# A nanobody against 6-carboxy-5,6,7,8-tetrahydropterin synthase

A tryptophan set in a helix is the landmark of this site on 6-carboxy-5,6,7,8-tetrahydropterin synthase from Synechococcales. The surrounding surface mixes nonpolar and acidic side chains and takes in neighboring strands and loops. All structures and binding outcomes described here are computed predictions, and none comes from an experiment.

Target sequence: MHGYSRSFTFWFAAQELDPYGFVVDFSSLRDLEQQLNNQFDHTFLANADDPLLSQWQSLNDQGAIDLRVMDNVGMESSAELVWQWANALLLDRDGGRSCCWRVEARENEANAACYEATPTWFETKTLL

Starting nanobody sequence: QVQLQESGGGLVQAGGSLRLSCAASGRSSKSAVMGWFRQAPGKEREFVAAIMDRHSFENYADSVKGRFTISRDNAKNTVYLQMNSLKPEDTAVYYCAAMSSSQKGEFELYWGQGTQVTVSS

The predicted pose of the binder on its target:
């Protein structure tokens, strides 16, 4: 059996800085880190359509693995999922003042993927 | 361009229930994150709940956990907010929000016009 270890890099932007001069509040970053750790840190990732899923579930129930079931465990799908998490959290914390526009998911030096989606206001502000 | 239309608001007695709906329509009606915010008179708009289009992830404000349930019908591109055990403090205009693709590689946050919920004691 093999567990997964992944790292994520985030790019944030904001229409305005917060009252303390930051793009993203540090407490929001801690909450995101906790969510990432719960899903990806020393966990066993399995696709929802894995033919052995019931066996993985049995091992999880016995405490042999720490199972997490995903629609797609791939690096691109993970980057997109994490991008959604980041933006849902920021929507909660600052109402859309800030966003995450890029996530890189990396398993090792050779295996990484990115997801990018930028808010429409991002490019307008930079062109001025 | 996405348009969001809320419905289901109204007057209800404390302890009662309401179900809000938000239908998304327009050029691209598939949204990555949909959710609900509310604004009481004289207060800032506050987060209520959000649901992602994948993995059925849901997030709730602490003040509504256990009472409100967000759900999604992707075939209708509609999000619902089931509000149970309503309190006078839940009185507000409820706004639907969606993060949806506006064109390749871009997204936008869209807002509905709002629906009034009034909870009487």
């Amino acid at each position: 059996m093999h567990g997964y270890s992944r790292s994520f890099t985030f790019w944030f932007a904001a229409q305005e800085l917060d009252p303390y001069g930051f793009v993203v509040d540090f407490s929001s970053l801690r909450d995101l880190e906790q969510q990432l750790n719960n899903q990806f840190d020393h966990t066993f990732l399995a696709n929802a359509d894995d033919p052995l899923l019931s066996q993985w579930q049995s091992l999880n129930d016995q405490g042999a693995i720490d199972l997490r079931v995903m629609d797609n465990v791939g690096m691109e799908s993970s980057a997109e999922l994490v991008w959604q998490w980041a933006n849902a959290l920021l929507l909660d914390r600052d109402g859309g003042r800030s966003c995450c526009w890029r996530v890189e998911a990396r398993e090792n030096e050779a295996n990484a993927a990115c997801y990018e989606a930028t808010p429409t206001w991002f490019e307008t502000k930079t062109l001025l | 361009q996405v348009q969001l239309q809320e419905s289901g608001g109204g007057l209800v007695q404390a302890g009662g229930s309401l179900r809000l709906s938000c239908a998304a329509s327009g050029r691209s009606s598939k949204s990555a994150v949909m959710g609900w915010f509310r604004q009481a008179p004289g207060k800032e708009r506050e987060f209520v709940a959000a649901i992602m289009d994948r993995h059925s992830f849901e997030n709730y404000a602490d003040s509504v956990k256990g009472r409100f349930t967000i759900s999604r019908d992707n075939a209708k591109n509609t999000v619902y907010l089931q509000m149970n055990s309503l309190k006078p403090e839940d009185t507000a205009v409820y706004y639907c929000a969606a993060m949806s693709s506006s064109q390749k590689g871009e997204f936008e946050l869209y807002w509905g016009q709002g629906t009034q919920v009034t909870v009487s004691s």

Residues are numbered sequentially along each chain, not by an antibody scheme. In the starting model, the binder's CDR1, CDR2 and framework face the helix carrying that tryptophan, target Trp83. CDR3 reaches the same helix and forms backbone hydrogen bonds with target Thr118 and Thr120. Each variant is made from and compared with the reference, the best design so far.

## Phe107Met

Phe107Met, in CDR3, ranks higher than the starting design and becomes the reference. Like the phenylalanine, the methionine lies against target Trp83, Cys99, Ala117, Thr118 and Pro119, and its backbone pairs with target Thr118 and Thr120. The differences appear elsewhere: binder Ala32 now meets target Trp83, and binder Ser101 hydrogen-bonds to target Tyr115. A flexible nonpolar chain may fill this pocket while letting the neighboring loops settle better than a rigid ring does.

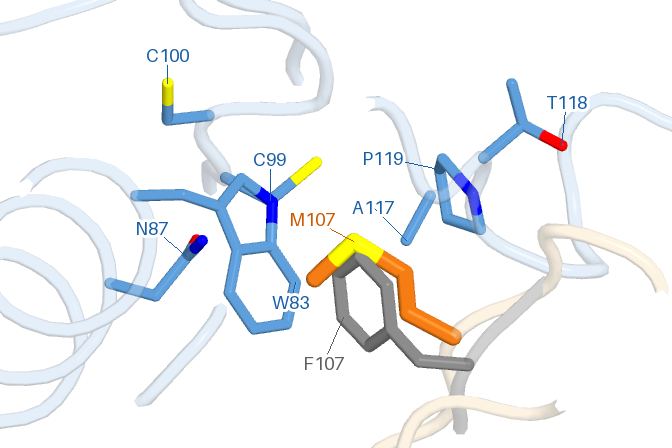
Phe107Met, with the old side chain in gray, the new one in orange and target residues, including Trp83, Cys99, Ala117 and Pro119, in blue. Throughout, dashed lines are the polar contacts of just the one model drawn; the text goes by what most predictions agree on, which may be fewer bonds.

## Gly105Asn/Met107Tyr

The CDR3 pair Gly105Asn/Met107Tyr is strongly disfavored by the calculation and is dropped. In the reference, both positions bond to the backbone of target Thr118, and binder Met107 occupies the pocket beside target Trp83. The variant cannot be placed reliably, so its contacts are unknown. Tyrosine might be too bulky or polar for the pocket, or asparagine might disturb the loop, but their effects cannot be separated.

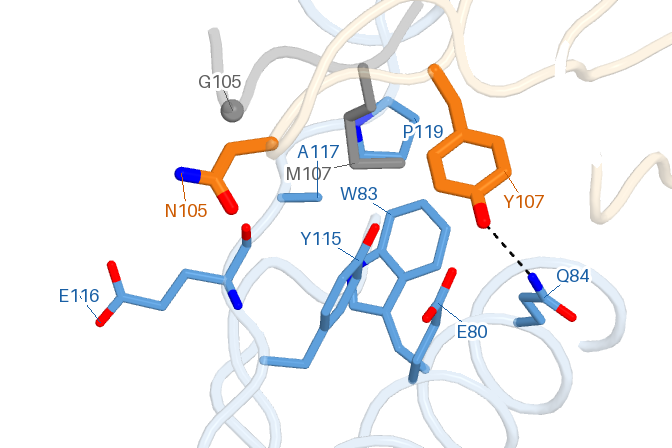
Gly105Asn/Met107Tyr, shown with target Trp83, Tyr115, Glu116, Ala117 and Pro119.

## Glu108Gly

Glu108Gly, also in CDR3, brings a predicted gain and is carried forward. The glutamate rests against target Thr120, whereas the glycine only grazes Thr120 and Trp121. Binder Met99 picks up target Leu91 and Trp121, and binder Glu106 reaches target Thr120, although some contact with target Thr118 is lost. Glycine's backbone freedom plausibly lets its neighbors fit better, and shedding a negative charge may also help near an acidic surface.

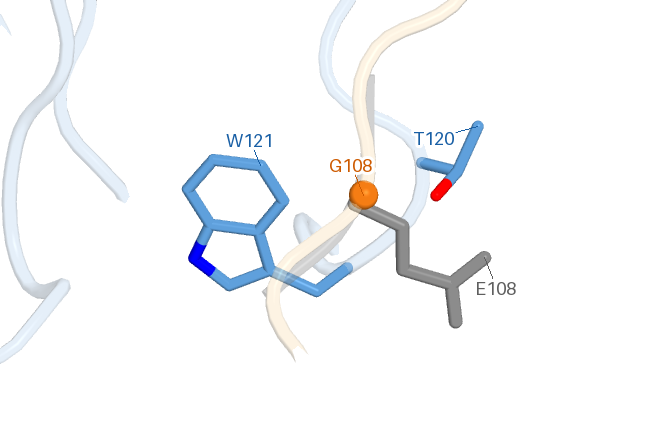
Glu108Gly beside target Thr120 and Trp121.

## Leu109Phe

With Leu109Phe in CDR3, the modelled interaction gets weaker, so the leucine stays. That leucine bridges target Leu91 and Trp121. The phenylalanine keeps Leu91 and reaches target Asn87, Gly96 and Cys99, but leaves Trp121. Binder Met99 also trades target Leu91 and Trp121 for Trp83, which binder Ser101 no longer touches. The larger ring seems to find its new contacts at the expense of an existing nonpolar cluster.

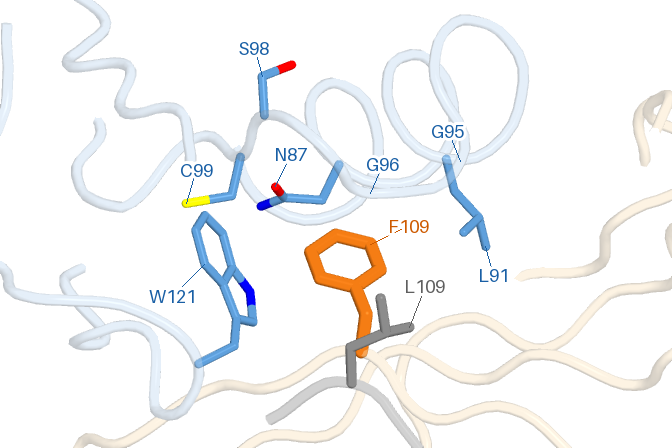
Leu109Phe among target Asn87, Leu91, Gly96, Cys99 and Trp121.

## Leu109Val

Leu109Val ranks lower than the reference and is set aside. The shorter side chain only brushes target Leu91, Gly95 and Gly96. Target Trp121 loses contact with this position and with binder Met99 and Met107. The latter gains target Trp101 but gives up a hydrogen bond to target Thr120. Together, the two substitutions suggest that leucine has the reach and shape to hold the cluster around target Trp121 together.

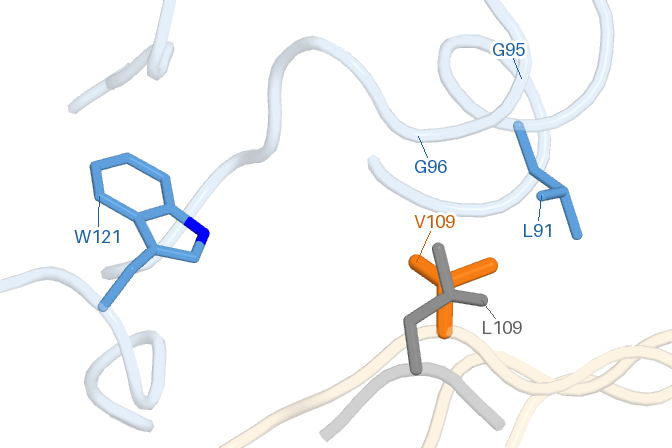
Leu109Val with target Leu91, Gly95, Gly96 and Trp121.

## Ser31Tyr/Val33His

Ser31Tyr/Val33His, in CDR1, produces a large predicted loss and is not kept. In the reference, binder Ser31 hydrogen-bonds to target Glu80, and binder Val33 sits against target Gln84 and Ala88. No dependable arrangement emerges for the variant. Larger rings may not fit so close to the helix, though neither substitution can be blamed individually.

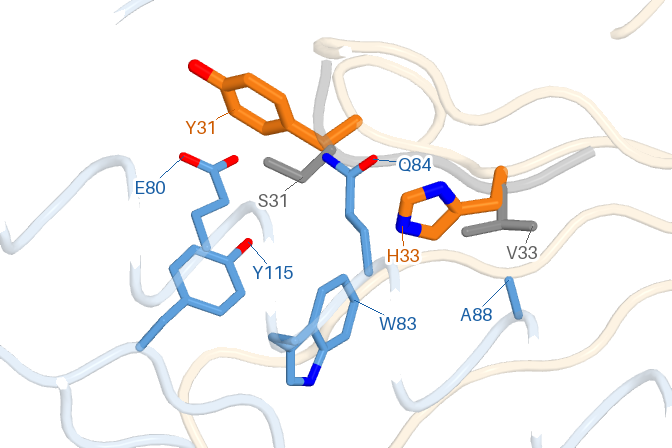
Ser31Tyr/Val33His laid onto the earlier design's pose, with target Glu80, Trp83, Gln84 and Ala88.

## Arg54Tyr

Arg54Tyr, in CDR2, ranks about level with the reference, which stays as it is. The arginine forms a salt bridge with target Glu80, while the tyrosine leans on target Asp71 and Leu81. Binder Met99 also slips away from target Leu91. The new ring contacts may offset the losses, or this position may simply contribute little.

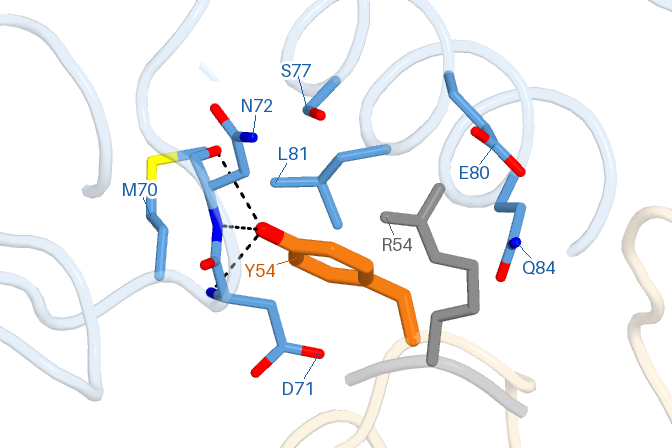
Arg54Tyr near target Asp71, Glu80 and Leu81.

## Arg54Ser

The calculation is largely indifferent to Arg54Ser, and the arginine is retained. Serine gives up the salt bridge and finds no lasting partner. Binder Phe57 gains target Ala88, while binder His55 loses target Leu81. Since even a small side chain serves about as well, the salt bridge probably adds little, as is common when charged groups must shed water to pair.

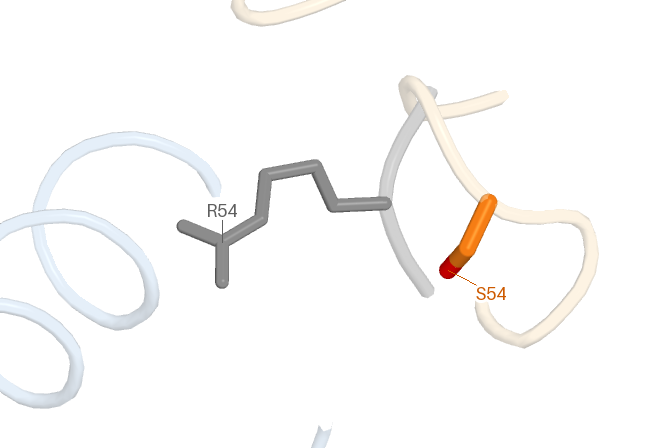
Arg54Ser, with the old binder laid onto the new pose and no target residue close enough to draw.

## Gly105Ala

Gly105Ala, in CDR3, leaves the modelled interaction essentially unchanged and is not adopted. Alanine preserves the backbone hydrogen bond to target Thr118. Binder Gln103 gains contact with target Tyr115 and hydrogen bonds to the backbone of target Cys114 and Glu116, while binder Met99 loses target Leu91. A methyl group appears to fit here, but the added contacts bring no net predicted benefit.

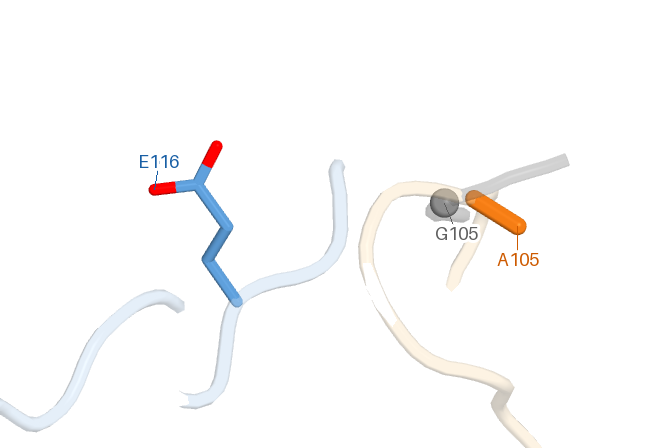
Gly105Ala next to target Glu116.

## Phe57Tyr/Ser101Arg

Phe57Tyr/Ser101Arg, spanning CDR2 and CDR3, is favored by the calculation, and both substitutions enter the reference. Binder Phe57 lies against target Trp85, whereas the tyrosine only skims target Gln35, Trp85 and Ala88. Binder Ser101 touches target Trp83 and hydrogen-bonds to Tyr115. The arginine instead extends along target Tyr115 and Ala117 and bonds to the backbone of Glu116. Binder Met99 loses target Leu91.

Arginine's long chain and hydrogen-donating tip suit an exposed strand, which could explain the gain. Neither substitution is tested alone, however, so the credit belongs to the pair.

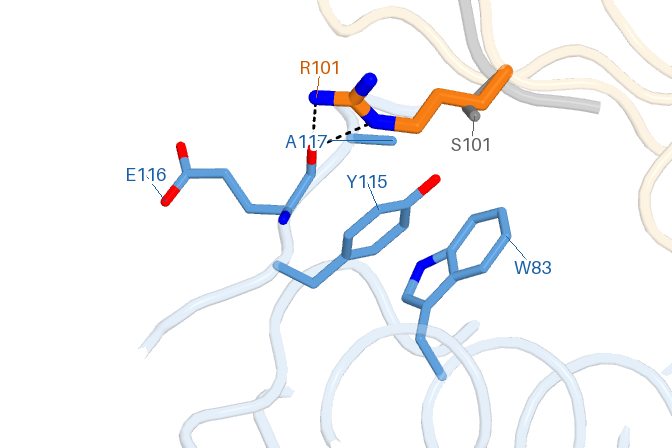
Ser101Arg with target Trp83, Tyr115, Glu116 and Ala117.

## Met52Leu

Met52Leu, in CDR2, gives neither a clear predicted gain nor a loss, and the methionine remains. It spans target Gln84, Trp85 and Ala88, while the leucine meets only Gln84. The methionine's wider reach along the helix therefore seems dispensable.

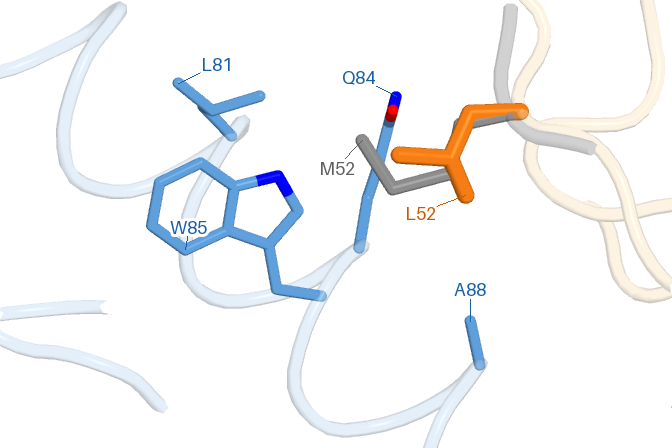
Met52Leu facing target Leu81, Gln84, Trp85 and Ala88.

## His55Tyr

His55Tyr, in CDR2, ranks about the same, so the reference holds. The histidine contacts target Met70 and Leu81 and hydrogen-bonds to the backbone of target Val69. Tyrosine keeps the nonpolar contacts and adds target Asp71, but lacks that bond. The exchange looks roughly even, with either ring able to cover this patch.

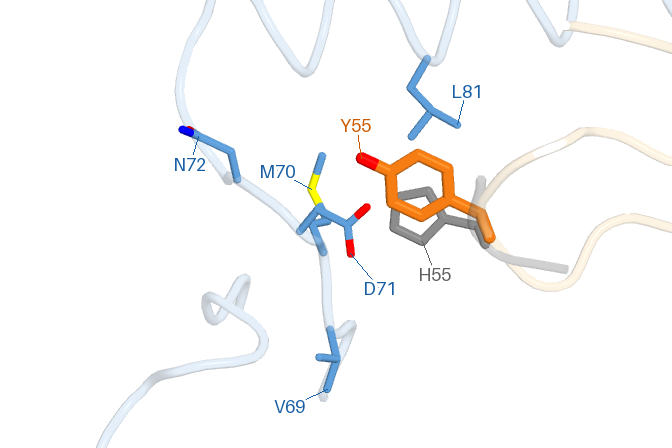
His55Tyr alongside target Val69, Met70, Asp71 and Leu81.

## Glu106Gly

With Glu106Gly in CDR3, the modelled interaction gets much weaker, and the variant is discarded. The glutamate lies against target Thr120, whereas the glycine makes no consistent contact and the binder adopts a different pose. That lost contact hardly explains so large an effect. Because the position falls between binder Gly105 and Met107, which both pair with the target backbone, extra flexibility here may unsettle the whole segment.

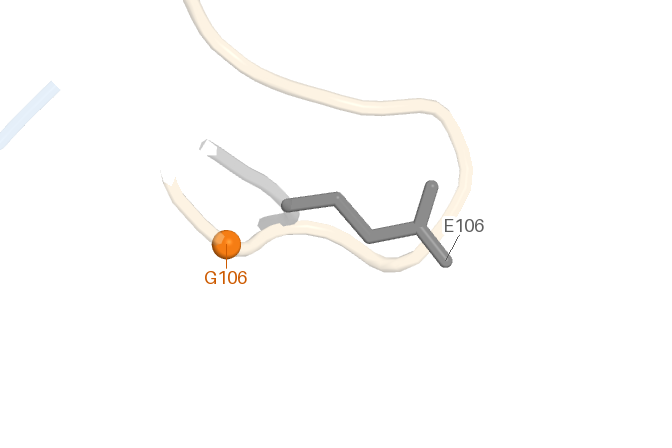
Glu106Gly, with the old binder superimposed on the new pose and no target residue near enough to show.

## Ala32Phe

Ala32Phe, in CDR1, ranks higher and becomes the reference. Alanine touches target Gln84, while the phenylalanine spreads across target Trp83, Gln84 and Asn87. Binder Arg54 gains a salt bridge to target Asp71, binder Tyr57 hydrogen-bonds to target Asp92, and binder Met99 regains target Leu91. The hydrogen bond from binder Asp53 to target Gln84 is lost. The ring probably buries helix surface that alanine leaves open, and the adjustments elsewhere may contribute.

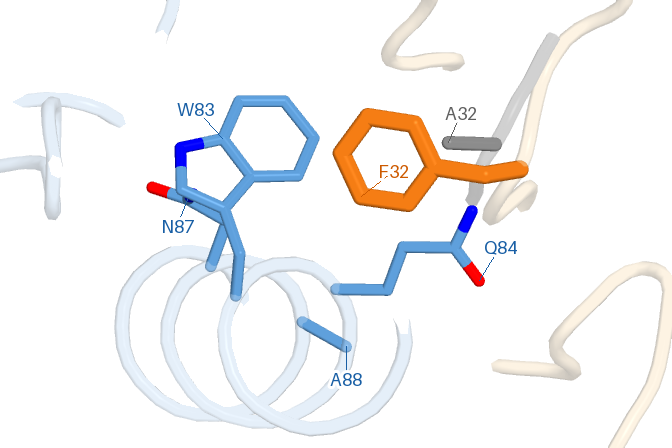
Ala32Phe with target Trp83, Gln84, Asn87 and Ala88.

## Gly105Leu

Gly105Leu, in CDR3, ranks far lower, and the glycine stays. The backbone hydrogen bond to target Thr118 disappears, the leucine finds no stable contact, and the binder sits differently on the target. Since alanine is tolerated here, side-chain bulk is a likelier cause than a strict need for glycine.

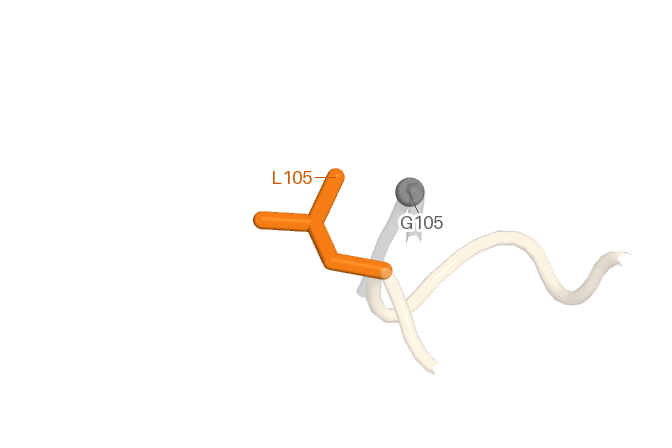
Gly105Leu, with the old binder overlaid on the new pose and no target residue within drawing distance.

## The final design

The best design carries Ala32Phe/Phe57Tyr/Ser101Arg/Phe107Met/Glu108Gly. It ranks far higher than the starting nanobody, and its interface is predicted with confidence.

Final sequence: QVQLQESGGGLVQAGGSLRLSCAASGRSSKSFVMGWFRQAPGKEREFVAAIMDRHSYENYADSVKGRFTISRDNAKNTVYLQMNSLKPEDTAVYYCAAMSRSQKGEMGLYWGQGTQVTVSS

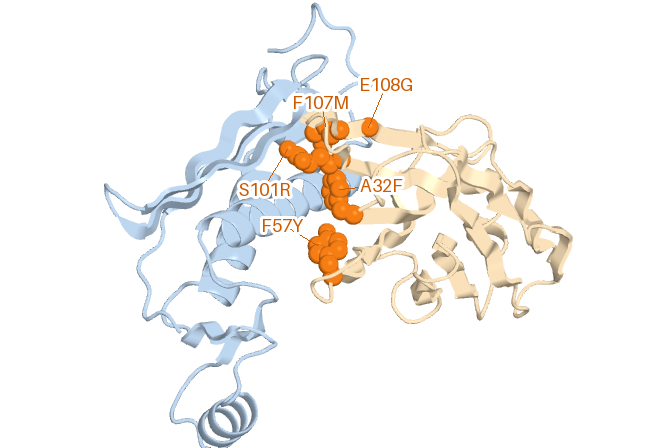
The whole final complex, with the target in pale blue, the binder in pale orange and the side chains that differ from the start as orange spheres.

## What this target wants from a binder

The predictions favor a CDR3 that pairs its backbone with target Thr118 and Thr120 and fills the nonpolar surface around target Trp83, Leu91 and Trp121. On the binder, methionine is preferred to phenylalanine at 107, and leucine to either phenylalanine or valine at 109, with Met99 completing the cluster. Position 105 does best when small, as glycine or alanine. Replacing glutamate with glycine is favored at 108 but strongly disfavored at 106, so the value of flexibility appears to depend on its exact location.

Against the helix, the calculation prefers phenylalanine to alanine at binder position 32. It also favors binder Tyr57 and Arg101 as a pair, which in the final model hydrogen-bond to target Asp92 and the Glu116 backbone, respectively. Binder positions 52, 54 and 55 tolerate the alternatives tried, even at the cost of a salt bridge.

The changes to avoid in the binder, on these predictions, are bulk at 105, glycine at 106, phenylalanine or valine at 109, and the combinations Ser31Tyr/Val33His and Gly105Asn/Met107Tyr.